# Mutating a minibinder against Halanaerobium bacterioferritin

The target is bacterioferritin from Halanaerobium: MEKYMLILFSYCGLSEINSYLKEKLNQGDQLLVRAVMLEGVPRLFEHLISDVGFLGEKVVSDVEESVVDIYQDNAKEYLAELEELAAAKDFKIDEKLIEYQDLSSLKKEMKKSSLNGIFINFSHNEFVSNQVKEGEIKDWIEKIKLPKAIFYDGKNN

The starting minibinder is: SIEIGLALLDILKSLRANGIPSVKLLNHILAAIFDKRLSEAEQQEHQREAERMLAGYPELIRKIRRARRMVKEARRRQ

In silico complex, binder last:
């Protein structure tokens, strides 16, 4: 029985992630899924304000809410797909949505969970995903002494 | 411009109303319209991908094309 954690910073390329999980996980294994929620879209507004001028506070708020809602709905949809995969392959699954500010709690959970490996899906999309400096996340991942599989929008790095 | 923000909001609401929002589609739309770090050819490729995914939604395609023209025009005036 092997125990793995899947960390999702991106909800793109999920069919490729599913194909990988089907090959990697066996009956009786356990998968912890931690989907990191999008906090906002500050980079989108950087482009909008700098290039096209003032947008108004309410319009900014409404756009941000709409983008965040789309991301959150997509994450929940994927988590439901993973539950179907877990049932079909007969592995155990434990899913949680994580707020971006809770990454320190995630690091603690990884250390306490006796994991056999981790899978991470990053995003190439500058507008909607990267709330943390890329170097800080990569430094953290390099310090993890577990076997790792790293993806960018579902493509293995 | 508030008009560009309202155009984007209209697109986002229309995606939700039609039950077709996805992160992949949203990423293509935003890249095509707003990402000035991409070349025109790269933005056009994102536009084509978004249109491919929206094959059954010609009004949404028109909204996206209009928003892209609005942003290009706003940038040219600067």
């Amino acid at each position: 029985m092997e125990k793995y954690m899947l960390i999702l910073f991106s909800y793109c390329g999920l069919s490729e992630i599913n194909s990988y999980l089907k090959e990697k996980l066996n009956q009786g294994d356990q998968l912890l899924v931690r989907a990191v929620m999008l906090e906002g879209v500050p980079r989108l507004f950087e482009h909008l304000i700098s290039d096209v001028g003032f947008l108004g506070e309410k319009v900014v708020s409404d756009v941000e809410e709409s983008v965040v809602d789309i991301y959150q709905d997509n994450a929940k949809e994927y988590l439901a797909e993973l539950e179907e995969l877990a049932a079909a392959k007969d592995f155990k699954i434990d899913e949680k949505l994580i707020e971006y500010q809770d990454l320190s709690s995630l690091k603690k959970e990884m250390k306490k969970s006796s994991l056999n490996g981790i899978f991470i899906n990053f995003s190439h999309n500058e507008f909607v995903s990267n709330q943390v400096k890329e170097g800080e996340i990569k430094d953290w991942i390099e310090k993890i002494k577990l076997p790792k599989a790293i993806f960018y929008d579902g493509k293995n790095n | 411009s508030i008009e560009i923000g309202l155009a984007l909001l209209d697109i986002l609401k229309s995606l939700r109303a039609n039950g077709i929002p996805s992160v992949k589609l949203l990423n293509h739309i935003l890249a095509a319209i707003f990402d000035k770090r991409l070349s025109e050819a790269e933005q056009q490729e994102h536009q084509r991908e978004a249109e491919r995914m929206l094959a059954g939604y010609p009004e949404l395609i028109r909204k996206i094309r209009r928003a892209r023209r609005m942003v290009k025009e706003a940038r040219r005036r600067q």

All structures and outcomes here are computed predictions rather than measurements, so real binding may differ.

## Helix 2 and its flanking loops

The first mutant, alanine 31 to lysine plus arginine 37 to glutamine, is predicted to bind more tightly than the starting design. Ala31 only grazes target Phe127, whereas the longer lysine reaches target Asn125. Position 37 gives up a salt bridge to target Glu126 for a faint contact with Arg43. Neither mutation can be credited alone, and both carry forward into the parent, the best design so far.

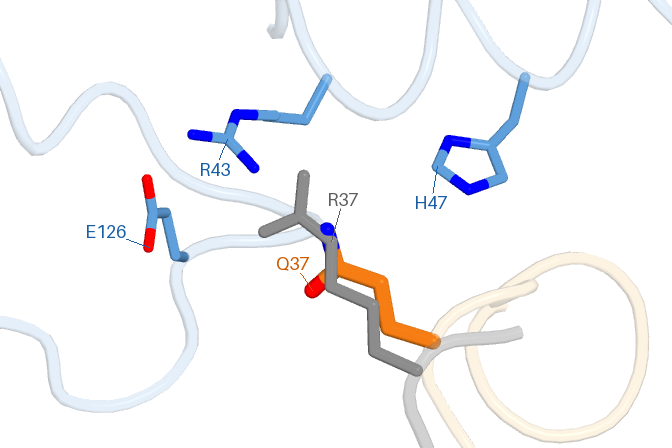
Arginine 37 (gray, old) to glutamine (orange, new), with target Arg43, His47 and Glu126 in blue. These views use one predicted model apiece and draw its polar contacts as dashes; the text counts only contacts that most of the models share.

With proline 21 to phenylalanine and asparagine 27 to phenylalanine, predicted binding is far worse than the parent's. In the parent, Pro21 rests on target Ile70 and Asn27 hydrogen-bonds to target Tyr71. The mutant cannot be placed reliably, so crowding by the rings is only a guess.

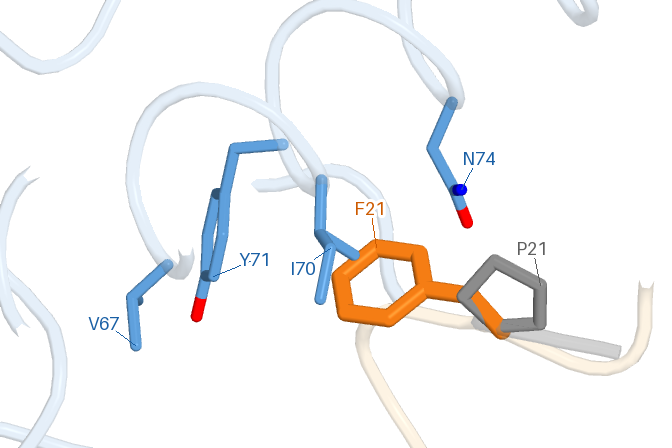
Proline 21 to phenylalanine, overlaid on the parent's pose, near target Ile70, Tyr71 and Asn74.

## Helix 1 and the contacts around it

Leucine 8 to glycine with lysine 24 to leucine is expected to loosen binding. Leu8 nestles against target Leu48 and Val63, while glycine holds no lasting contact, and the binder shifts. Position 24 just brushes target Cys12 either way, so the missing hydrophobic side chain at 8 is the likelier cause.

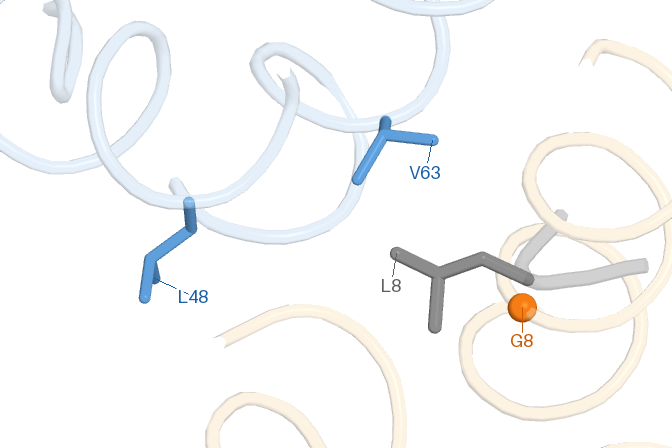
Leucine 8 to glycine, beside target Leu48 and Val63.

Next come glycine 5 to isoleucine and leucine 12 to methionine, and the predicted result is a large impairment. Gly5 lies close to target Val52, Val59 and Val63, and Leu12 meets target Val63 and Ser66. A branched side chain may not fit at 5, but the mutant gives no trustworthy structure to check.

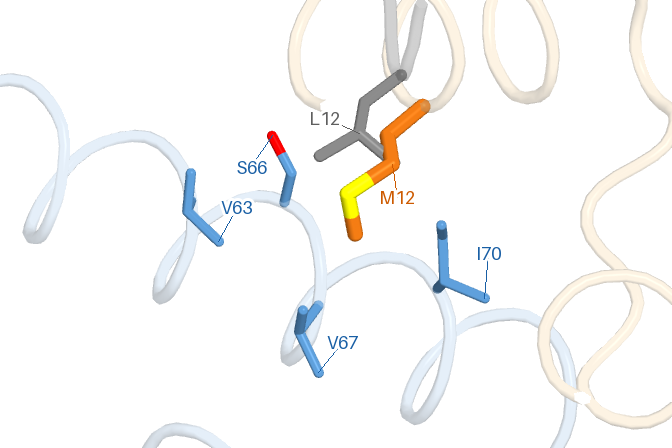
Leucine 12 to methionine, near target Val63, Ser66, Val67 and Ile70.

Lysine 36 to proline hurts modelled binding. Proline keeps the contact with target His47 but loses the hydrogen bond to Ser50. It also restricts the loop's backbone, which might explain why the binder's N-terminus sheds contacts with target Asp51 and Gly56.

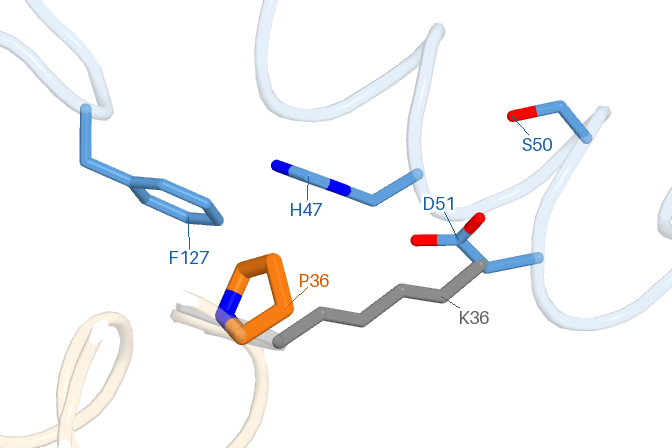
Lysine 36 to proline, with target His47, Ser50 and Asp51.

The isoleucine 4 to valine mutant is predicted to bind about as tightly as the parent. The shorter side chain still covers target Val52 but no longer reaches Asp51, a contact that seems to matter little. The parent keeps Ile4.

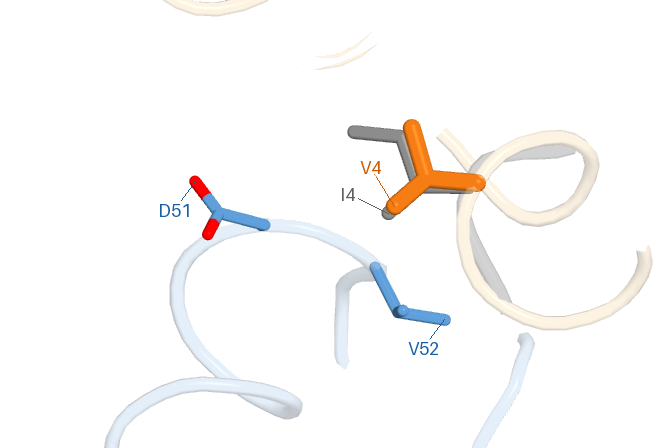
Isoleucine 4 to valine, beside target Asp51 and Val52.

## Along the target's helices

After leucine 26 to tyrosine and aspartate 35 to tyrosine, computed binding is far worse than the parent's. Leu26 sits against target Val67 and Ile70; tyrosine keeps Val67 but trades Ile70 for Tyr71 and Val128. Position 35 loses its hold on target Phe127. The bulky ring at 26 may disturb the fit between helices, though either mutation could contribute.

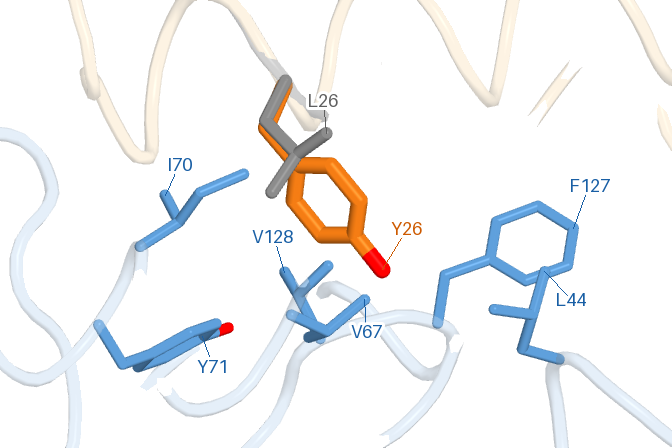
Leucine 26 to tyrosine, among target Val67, Ile70, Tyr71 and Val128.

Leucine 12 to tyrosine is expected to make binding much looser. Tyrosine retains target Val63 and Ser66 and adds Val67, but binder Arg16 loses its salt bridge to target Asp69. Plausibly the larger, more polar ring fits badly enough to disturb the next turn of the helix.

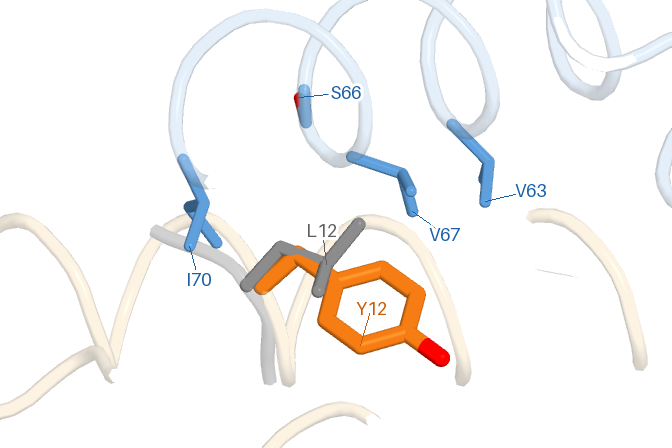
Leucine 12 to tyrosine, near target Val63, Ser66 and Val67.

The next mutant changes serine 1 to tyrosine and lysine 31 to glutamate, and predicted binding is impaired. Residue 1 keeps its backbone hydrogen bond to target Val52 but loses the one to Asp51. Where Lys31 leans on target Asn125, glutamate hydrogen-bonds to it and touches target Phe127. The poorer N-terminal pairing or the charge reversal could be responsible.

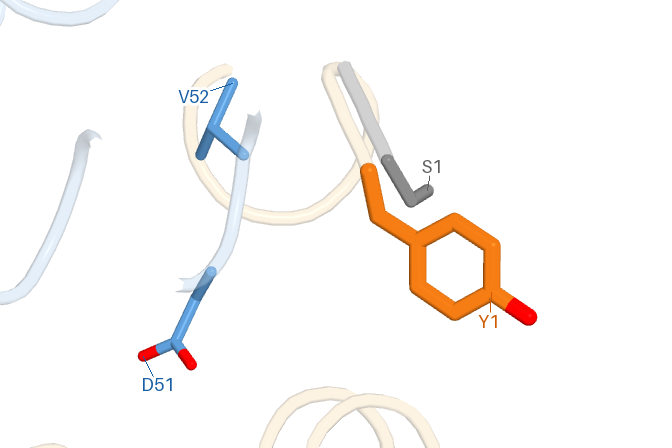
Serine 1 to tyrosine, beside target Asp51 and Val52.

Proline 21 to serine helps modelled binding. Both residues make a backbone hydrogen bond to target Asn74, but serine moves from target Ile70 to Asp73 and adds a hydrogen bond to Glu77. A small hydrogen-bond donor probably suits this acidic patch better than proline, which cannot donate. This mutant becomes the parent.

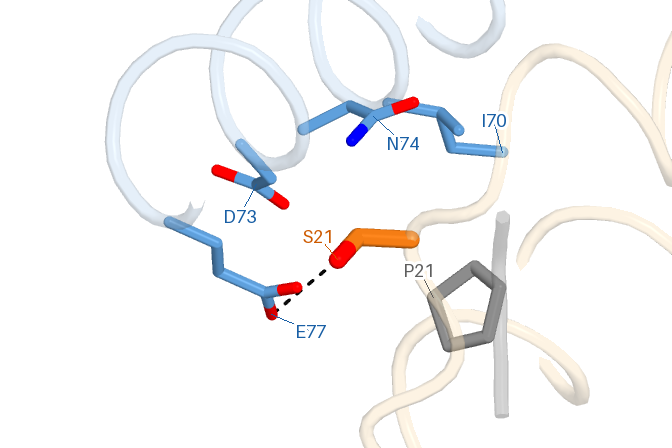
Proline 21 to serine, with target Ile70, Asp73, Asn74 and Glu77.

A mutant carrying serine 21 to threonine and asparagine 27 to glycine is predicted to bind about as tightly as this parent. Threonine keeps a hydroxyl and the bond to target Glu77. Glycine gives up Asn27's contacts with target Val128 but bonds to Asn125 through its backbone, perhaps compensating. Neither mutation is kept.

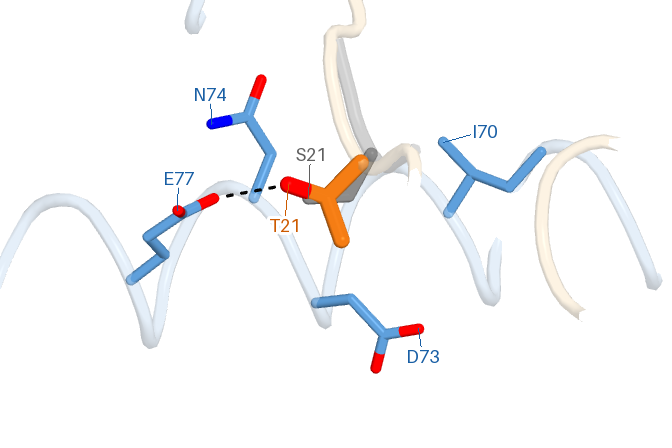
Serine 21 to threonine, near target Asp73, Asn74 and Glu77.

## Around target His47, Leu48 and Phe127

With lysine 36 to tyrosine, computed binding is on par with the parent's. A hydrogen bond to target Ser50 gives way to packing against His47, apparently an even trade, and Lys36 stays.

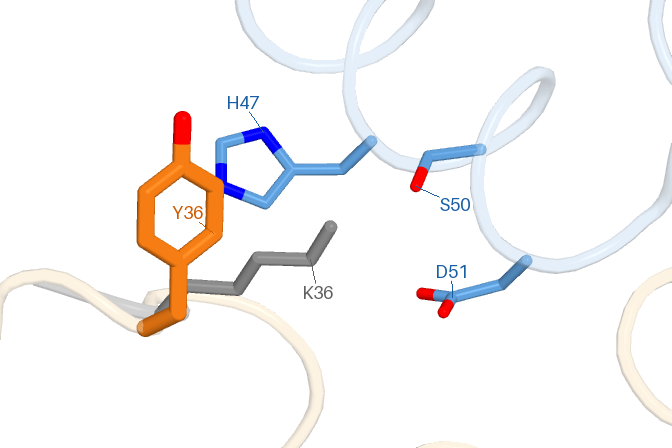
Lysine 36 to tyrosine, with target His47, Ser50 and Asp51.

Leucine 12 to arginine with phenylalanine 34 to isoleucine is expected to loosen binding greatly. In the parent, Leu12 lies against target Val63, Ser66 and Ile70, and Phe34 against target His47, Leu48 and Phe127. No dependable arrangement emerges for the mutant. Putting a charge in one largely nonpolar patch and removing a ring from another could both be costly.

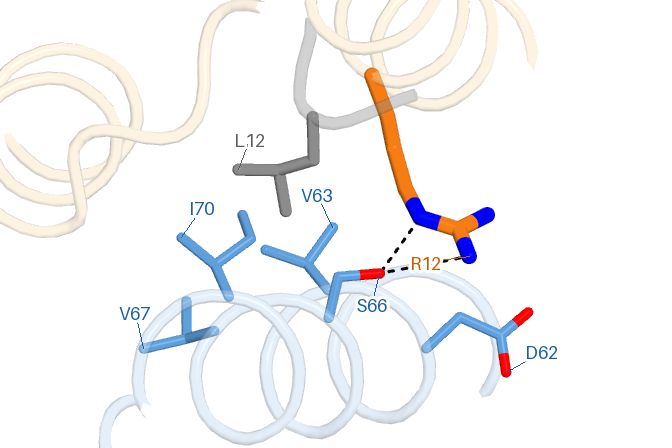
Leucine 12 to arginine, near target Asp62, Val63, Ser66 and Ile70.

Changing leucine 8 to phenylalanine and aspartate 35 to methionine brings a predicted impairment. The ring at 8 keeps target Val63 but swaps Leu48 for Phe45. Met35 holds neither the aspartate's salt bridge to target Arg43 nor its contact with Phe127. This mutant cannot separate the two effects.

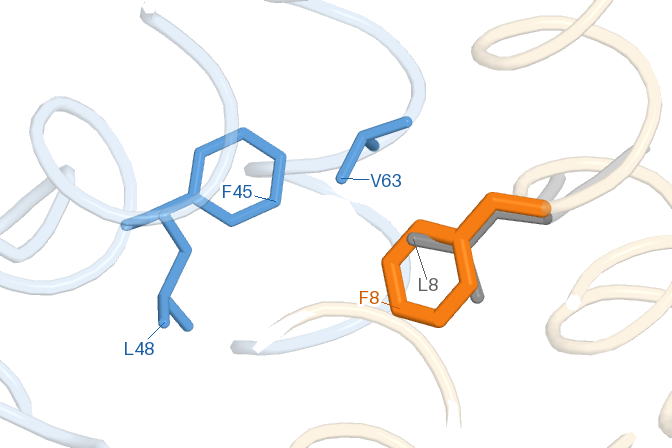
Leucine 8 to phenylalanine, among target Phe45, Leu48 and Val63.

Aspartate 35 to alanine neither helps nor hurts modelled binding, and is not kept. Alanine still touches target Phe127, and the lost salt bridge to Arg43 appears dispensable. That shifts suspicion toward Phe8 in the previous mutant, although Met35 also loses the Phe127 contact there.

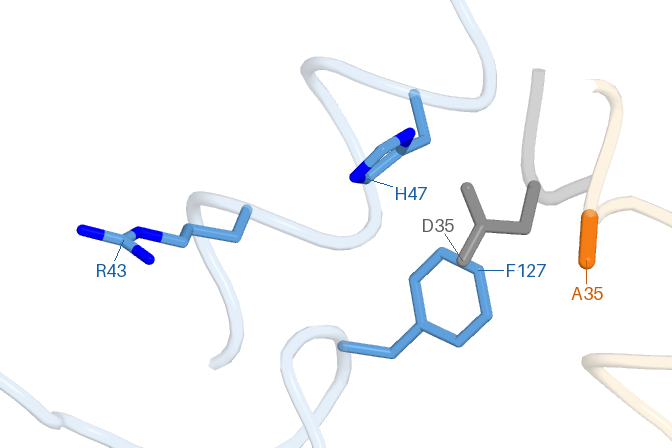
Aspartate 35 to alanine, with target Arg43, His47 and Phe127.

The mutant with isoleucine 4 to tyrosine and aspartate 35 to tryptophan is predicted to bind about as tightly as the parent. Tyr4 keeps target Val52 and drops Asp51, as valine does. Trp35 forgoes the salt bridge to target Arg43 and lies against His47 and Phe127. Both sites seem to have room for a ring, but the parent is unchanged.

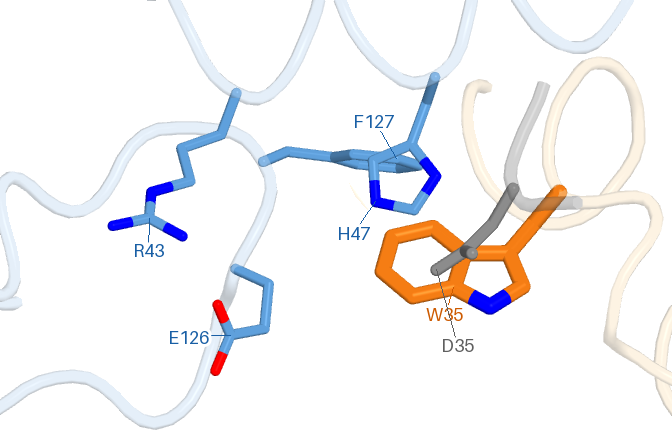
Aspartate 35 to tryptophan, near target Arg43, His47 and Phe127.

## The middle of helix 2

After asparagine 27 to tryptophan and arginine 75 to glutamate, computed binding is worse than the parent's. Trp27 touches target Asn125 and Phe127 but lacks asparagine's hydrogen bond to the Val128 backbone. Glu75 loses the salt bridge to target Asp51 and may be repelled by it. Either loss could explain the drop.

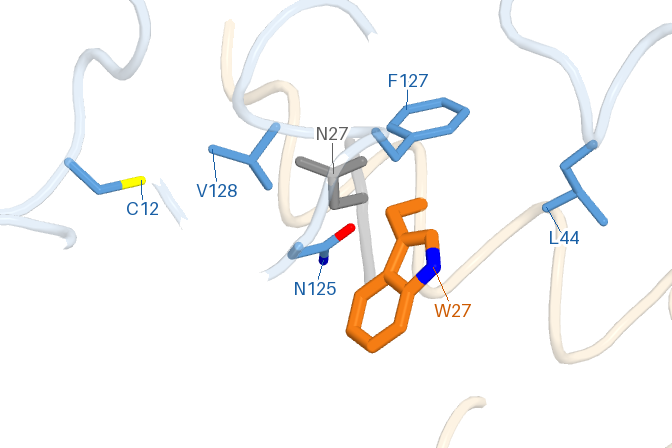
Asparagine 27 to tryptophan, beside target Asn125, Phe127 and Val128.

Serine 21 to threonine with leucine 30 to phenylalanine is expected to loosen binding. Threonine again bonds to target Glu77. Phe30 keeps leucine's contacts with target Leu44 and Phe127 and extends to Val67. Since Thr21 is tolerated alongside Gly27, crowding at 30 is the more plausible cause, though it is not tested alone.

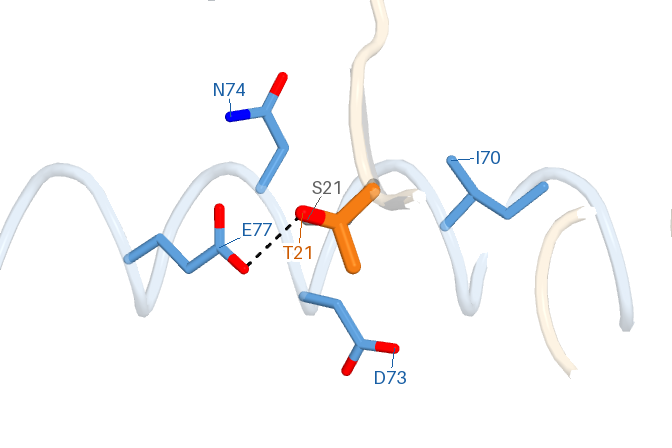
Serine 21 to threonine, with target Ile70, Asp73, Asn74 and Glu77.

Changing asparagine 27 to aspartate has no net effect on predicted binding. Aspartate stays against target Asn125 but cannot donate a hydrogen bond to the Val128 backbone, and binder Ser21 loses its backbone bond to target Asn74. Neither bond appears essential, and the parent keeps Asn27.

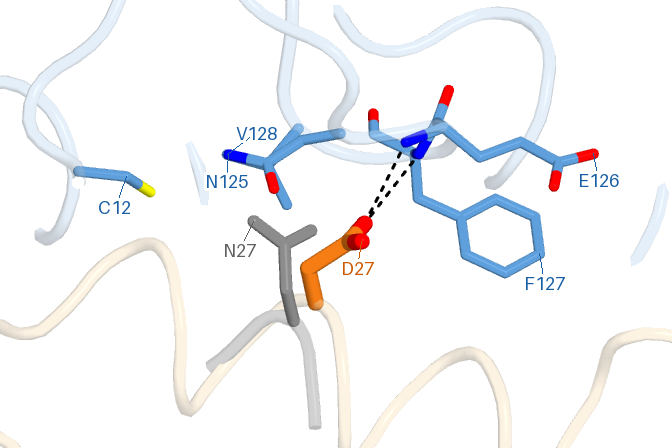
Asparagine 27 to aspartate, near target Asn125, Glu126 and Val128.

## The whole interface

The best design combines proline 21 to serine, alanine 31 to lysine and arginine 37 to glutamine, and is predicted to bind far better than the start: SIEIGLALLDILKSLRANGISSVKLLNHILKAIFDKQLSEAEQQEHQREAERMLAGYPELIRKIRRARRMVKEARRRQ

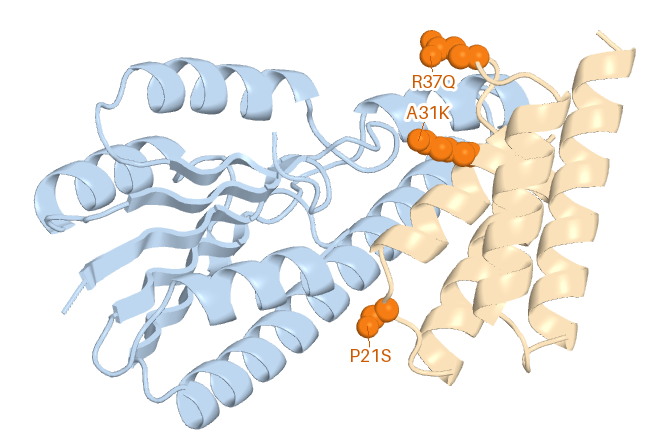
The final complex, with the target pale blue, the binder pale orange and the mutated side chains as orange spheres.

The predictions favor a closely fitting hydrophobic face. Binder Leu8, Leu12, Leu26 and Leu30, together with Phe34, cover target Leu44, Leu48, Val63, Val67, Ile70 and Phe127. Every mutant that alters one of these binder residues is predicted to bind worse, though only leucine 12 to tyrosine isolates the effect. Avoid aromatic rings at these leucines, even when they reach more of the target, and be wary of glycine at 8, charge at 12 and bulk at 5.

Around that face, the predictions favor a small hydroxyl side chain at binder position 21, facing target Glu77, and the pairing of Lys31 with Gln37. More tentatively, they favor preserving binder Arg16 and Arg75 opposite the target's aspartates, and Ser1 against the target's backbone. Binder positions 4, 27, 35 and 36 accept some substitutions without a predicted gain, but proline at 36 is best avoided, and large rings at 27 appear only in mutants expected to bind more weakly.